Minibinder variants against 5',5'''-P-1,P-4-tetraphosphate phosphorylase II-like

The target is the 5',5'''-P-1,P-4-tetraphosphate phosphorylase II-like protein of Synechococcus elongatus.

Target sequence: MQNLLQLAQAQTAAALANGALQPIATESCWLEDREQRFLVRMLSGWTRKHPQGKPHGPKPNPFQPYDPRLFVADAGDRHLWLLNKFPVIDQHLLLITRTYEPQTQWLTLADFEAIAVGLQAIDGFAFFNGGPLAGASQPHKHLQLVPLPLDRDCCQPLPLSDRWQASLAGNPSALPFQHAIAALPNLLEPSPQQAGVLLFEVYRQLWQQLQIDMNGDRPPAYNLLLTRQWLLIVPRSRESHLQINVNALGFAGALLVRDQLQLQQLQDLGPLQLLQSVGC

Starting binder: NDFDEEMKEDWAEFIVSILEFKAPGFAYEGEDELADYYAELAARAGEVPLEEQADVMQEAAEEYGFQDDEMAQLIIDLLNAGKYIEIVWILYR

The predicted pose of the binder on its target:
């Protein structure tokens, strides 16, 4: 694919015009916890009305068949790129398998080859919610990609970038939950296939560090977070705490709350305690 | 809520599909009683129109003794309140 971001932007304009894309509006703020800033987005409504004045609801199986008005590009012979129908973040892309593969299975070499194409095209944040306890709501395998920086007012690519850099440096501190992280070599020089092999090998090594045997039928619930610079695995114990749902974005330092009451609860608890509660 | 019938059917089926997905996820984690509960939520929700889903789910919660399960109770509460954008916010991930 020559320019995935440009194709996504063109399809976004078309999908907004015909109502296939229905962005969700947010208000954002920063919460501080133990000298770490977290980006918190609070739901405020729909950003625009459907052209006919009524939004279509979500489909029970949005990926089979997928809506062609959300289609961005093919991703090899086993995957394709879609727009997220209800985006909170601009240019939020989904990488789905063309046929059904379970969200609860191990990621494969083909998955990493496909996401490597995305990361070579977009300086972005890729992530995977590995099962319902990790915040997934769709059974059909999908990885996700959003451009960096996650917020234009953040001086770091992700709110938690500094904490993940400290963990890469072997600092025993600061993150109160189980994880495994590895630095990546330059992903831009190799072919997508070579980058995919590298990413898959790192994925396997991180599971070994977590003492999980990949020869089992399926992984435990987990989030995968991936940038051009590092790959991170966070095992999960539950999908939410205080009815605040957490997915991979939360471990990047971006949390979602529904209303002012939930924002206050998050502030009182502390975002790091929330992450500790839903991790292992 | 002022949804037309097609939108109500789409929403009703979406709720069922989420519950059906969560049940085996709990089973995979060894939470067999919770898996059975979510399977029952899906089955009951699938037999009624959107407007009745919260009621039958609340009945199942009481029968199974899972009224304090945070996610299912949140879905029930949001359905009762007609807060569908919040449901998408939480569950379309």

All structures and outcomes described here are computed predictions, and none is measured by experiment.

1. M71Q scores about level with the starting design. On binder helix 4, M71 rests against target E239. Glutamine keeps that contact, and its amide adds hydrogen bonds to target S240 and N245. These may only repay the cost of taking a polar group out of water. The starting design remains the parent.

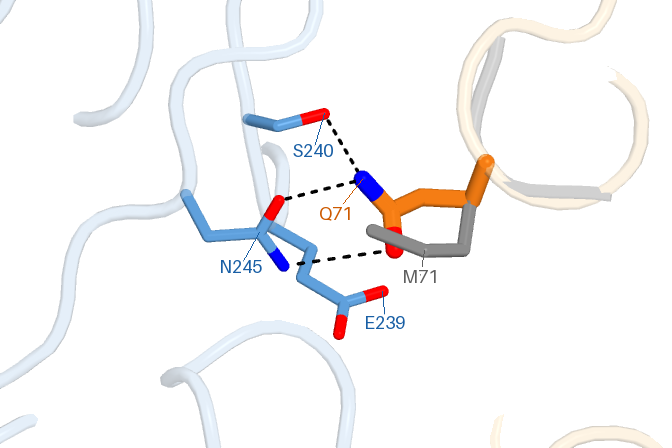
M71Q beside target E239, S240 and N245, with the old side chain in gray, the new one in orange and target residues in blue. Each close-up shows one of several predicted models, with close polar atoms joined by dashes; a bond that most other predictions lack is treated as absent in the text.

2. F21Y+F26H, both on helix 1, is predicted to weaken binding. Binder F21 lies against target Q103, P132 and the A136 to P139 stretch, and tyrosine keeps all but Q103. Histidine gives up the nonpolar contact that F26 makes with target L133. Binder Y28 and E70 also lose hydrogen bonds to the target. Either change could be responsible.

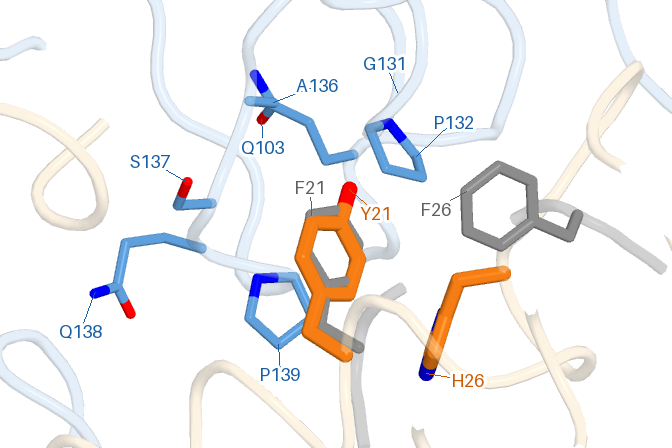
F21Y+F26H with target Q103, G131, P132 and A136 to P139.

3. With F14L+V88K, predicted affinity is far lower. In the parent, F14 on helix 1 covers target P58, and V88 on helix 5 meets target F86. The variant cannot be placed reliably, so its contacts are unknown. Removing a ring from the proline and bringing a charge to the phenylalanine are both plausible costs.

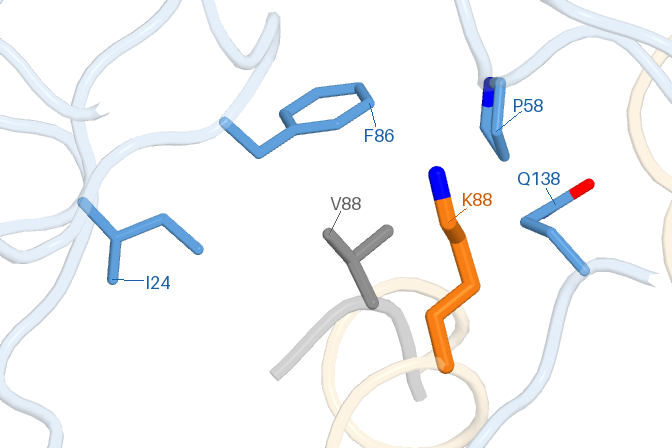
V88K laid onto the parent's pose, near target I24, P58, F86 and Q138.

4. D10Y+K22S comes out far behind in the prediction. The pair removes the charges behind two helix 1 salt bridges, binder D10 to target K59 and binder K22 to target E239. No dependable binding mode emerges. Charge pairing probably helps position this helix, though the share of each bridge is unresolved.

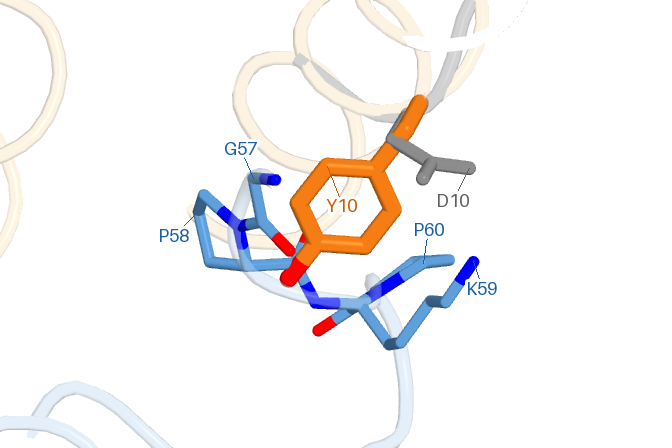
D10Y superimposed on the parent's pose, beside target G57 to P60.

5. E70I scores far below the parent. On helix 4, E70 forms a salt bridge with target R238 and hydrogen bonds to the backbone of target L242 and Q243. An isoleucine side chain can do neither, and the variant's placement is uncertain. As a lone change, it suggests that this carboxylate anchors the helix to the target loop.

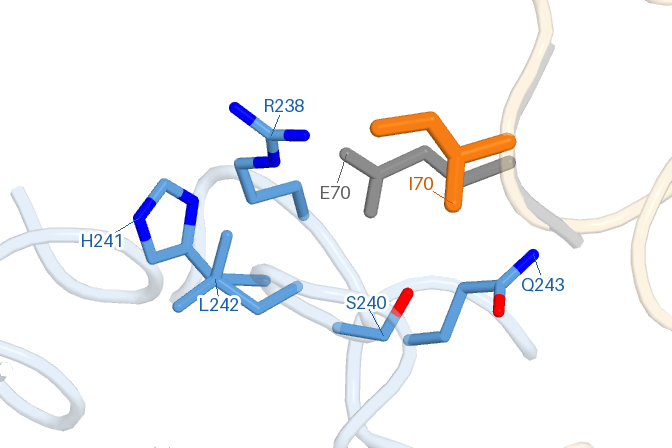
E70I overlaid on the parent's pose, with target R238 and S240 to Q243.

6. F21Y on its own is predicted to weaken binding. The ring stays against target P132 and S137 to P139 but loses target Q103 and A136, and binder Y28 again loses its hydrogen bond to target R218. The added hydroxyl may fit poorly and shift the ring. This change could account for the loss in round 2, although F26H may contribute there too.

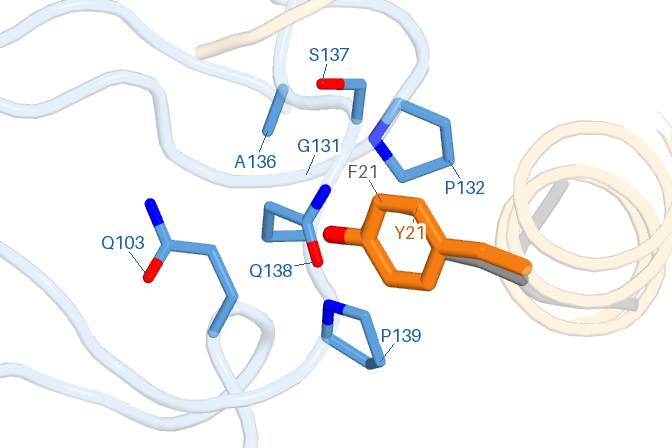
F21Y among target Q103, G131, P132 and A136 to P139.

7. W89A+R93V comes out far ahead in the prediction. W89 on helix 5 has broad contacts, including target I24, L43 and L256 to R258, while alanine touches only L43. The binder's terminal R93 merely brushes the target, whereas valine settles against target L94 and H142 and hydrogen bonds to H142 through its backbone. Smaller side chains may let this end of the binder seat better, but neither change can be credited separately. The variant becomes the parent.

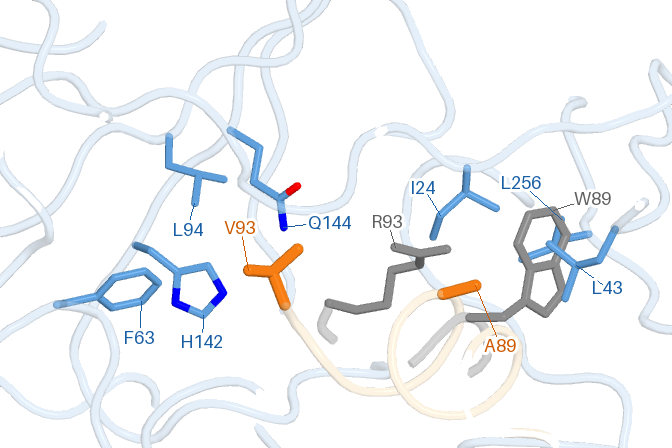
W89A+R93V with target I24, L43, F63, L94, H142, Q144 and L256.

8. G25Y is predicted to strengthen binding. G25 on helix 1 hardly reaches target P132, while tyrosine lies against target T104, P132, L133 and R218. Nearby, binder Y28 gains a hydrogen bond to target D217, and binder E29 a salt bridge to target R218. The ring appears to fill a space that glycine leaves open. The change is carried forward.

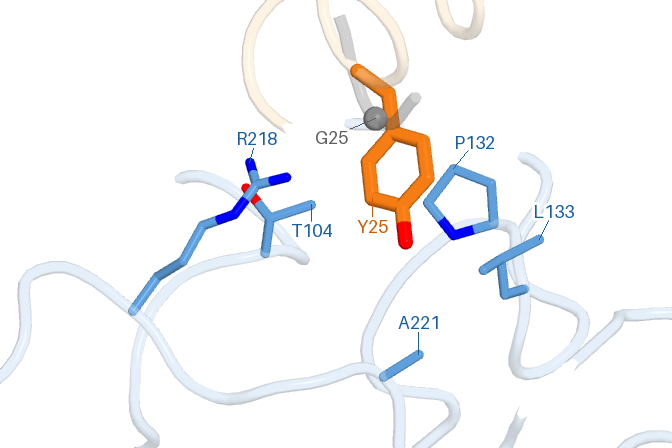
G25Y amid target T104, P132, L133, R218 and A221.

9. Predicted affinity is much lower for F14A+L91E. Alanine still touches target P58, though it offers less surface than phenylalanine. E91 on helix 5 keeps the backbone hydrogen bond to target S137 but puts a negative charge close to target E239. Repulsion, poorer packing or both may explain the drop.

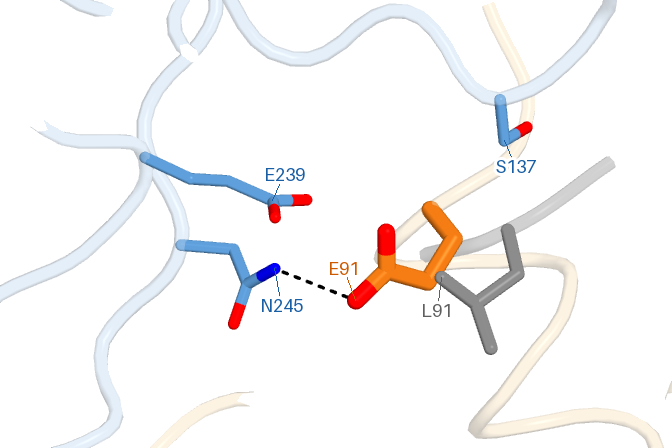
L91E near target S137, E239 and N245.

10. D77L scores below the parent. D77 on helix 4 only grazes target Q243, and leucine is similarly marginal against target Q243 and R258. The contacts do not explain this loss.

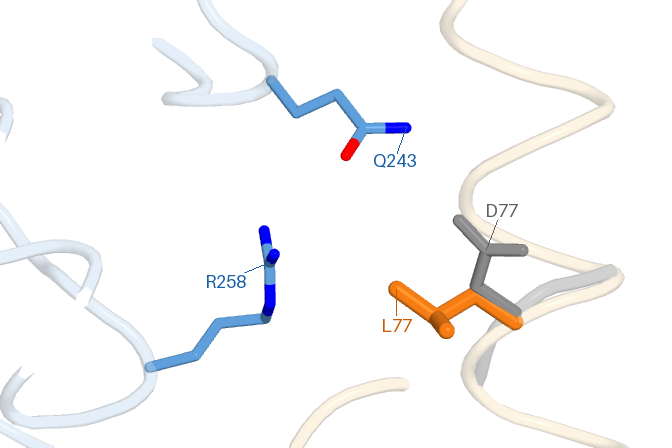
D77L beside target Q243 and R258.

11. E6K+Y28R leaves predicted affinity about unchanged. On helix 1, E6 touches target H56, whereas lysine sits near the like charge of target K59. Y28R trades a hydrogen bond to target D217 and packing against target R218 for a backbone hydrogen bond to R218, again bringing positive charges together. Flexible side chains and surrounding water may soften the repulsion. The parent stays.

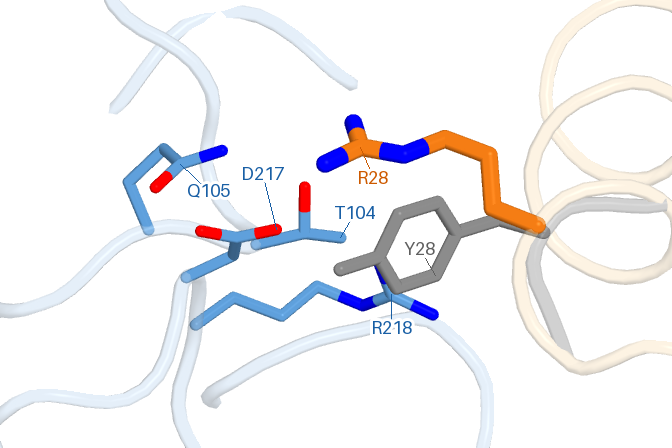
Y28R with target T104, Q105, D217 and R218.

12. W11L+M71Q scores above the parent. W11 on helix 1 lies on target G57 and P58, while leucine scarcely reaches P58. Q71 again adds hydrogen bonds to target S240 and N245. Elsewhere, binder F3 meets target W46, and binder D10 and D77 gain hydrogen bonds to the target's G57 backbone and Q243, respectively. Since M71Q alone is neutral in round 1, less bulk at position 11 may be helping, but the parent has since changed and the credit stays open. Both changes are kept.

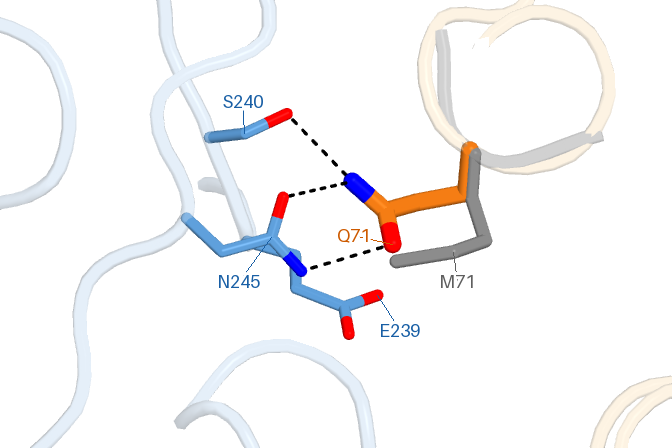
M71Q facing target E239, S240 and N245.

13. V88Y comes out roughly even in the prediction. Tyrosine touches target P58 and F86, just as valine does. Neighboring contacts shift both ways, with binder I85 gaining target F86 and binder F14 losing target P58. The site seems to have room for a ring without rewarding it, and the parent keeps valine.

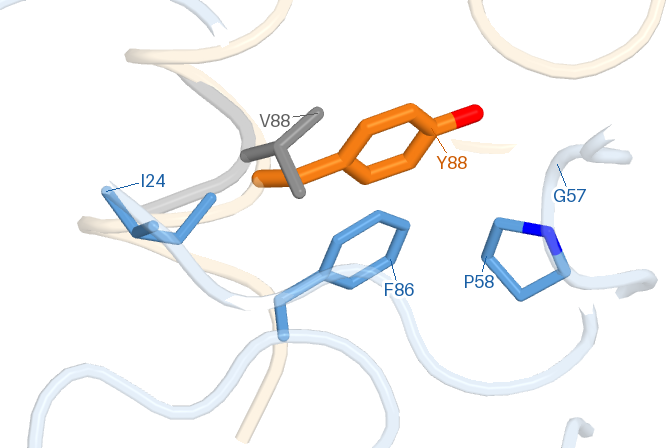
V88Y next to target I24, G57, P58 and F86.

14. For M7D+F21W, predicted affinity is about the same as the parent's. On helix 1, aspartate loses methionine's contact with target P55, retains target H56 and G57, and hydrogen bonds to the G57 backbone. Tryptophan keeps the contacts of F21 and adds target Q103, G131 and A136. Unless the two changes offset each other, this suggests that the trouble with F21Y is its hydroxyl more than its size. Neither change is retained.

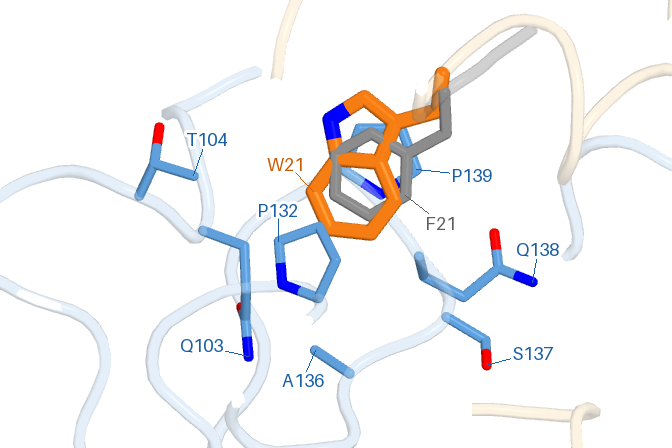
F21W with target Q103, T104, P132 and A136 to P139.

15. V88I makes no clear difference to predicted binding. Isoleucine meets the same target residues as valine, P58 and F86, so its extra carbon apparently finds little more to cover. The parent is unchanged.

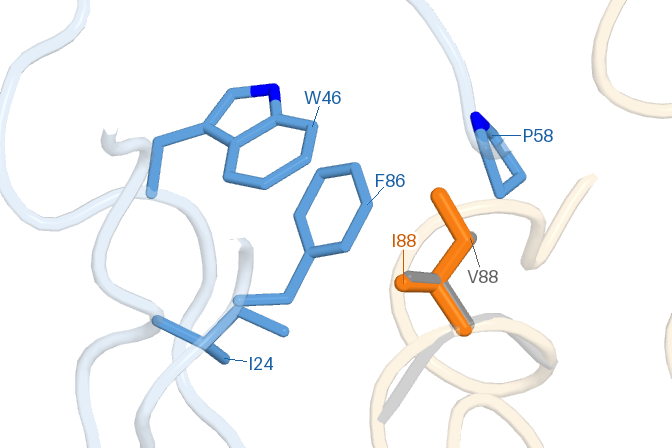
V88I near target I24, W46, P58 and F86.

16. M7E+Y28E scores on a par with the parent. Glutamate at binder position 7 keeps target H56 and G57 but loses P55. Binder E28 still lies against target R218 and forms a salt bridge with it, replacing tyrosine's hydrogen bond to target D217. The exchanges may roughly balance, and the variant is set aside.

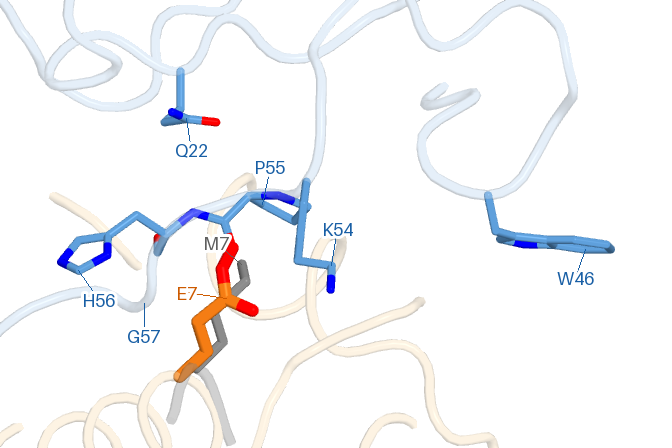
M7E with target Q22, W46 and K54 to G57.

The best design overall is the round 12 variant, which carries W11L+G25Y+M71Q+W89A+R93V. Its predicted affinity is far higher than that of the start, and its interface is modelled with confidence.

Final binder: NDFDEEMKEDLAEFIVSILEFKAPYFAYEGEDELADYYAELAARAGEVPLEEQADVMQEAAEEYGFQDDEQAQLIIDLLNAGKYIEIVAILYV

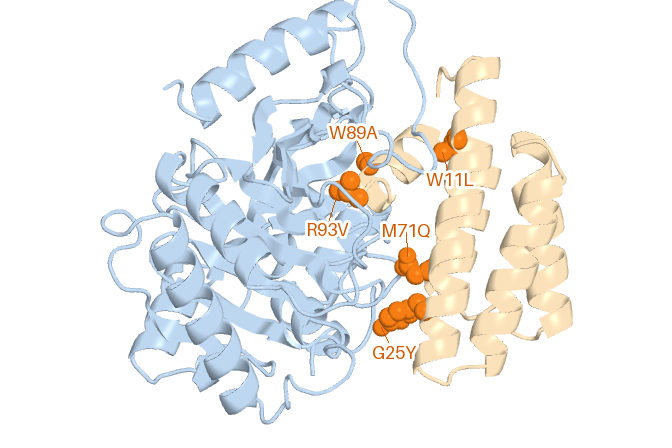
The whole final complex, with the target in pale blue, the binder in pale orange and side chains that differ from the start as orange spheres.

The predictions favor a carboxylate at binder position 70, facing target R238 and the backbone of L242 and Q243. They also favor aromatic rings around target P132: tyrosine at binder position 25 and phenylalanine at 21, where tryptophan also seems tolerated. At the binder's C-terminus they prefer small, nonpolar A89 and V93 as a pair, with the backbone of residues 91 to 93 hydrogen bonding to target S137, Q138 and H142. Binder L11 and polar Q71 are likewise favored together. Binder position 88 accepts valine, isoleucine or tyrosine against target P58 and F86, while positions 6, 7 and 28 look permissive in the pairs tried.

The single changes to avoid are E70I, F21Y and D77L. Evidence from paired changes also favors keeping the salt bridges from binder D10 and K22 to target K59 and E239, keeping binder F14 on target P58, and avoiding lysine at binder position 88 or glutamate at 91.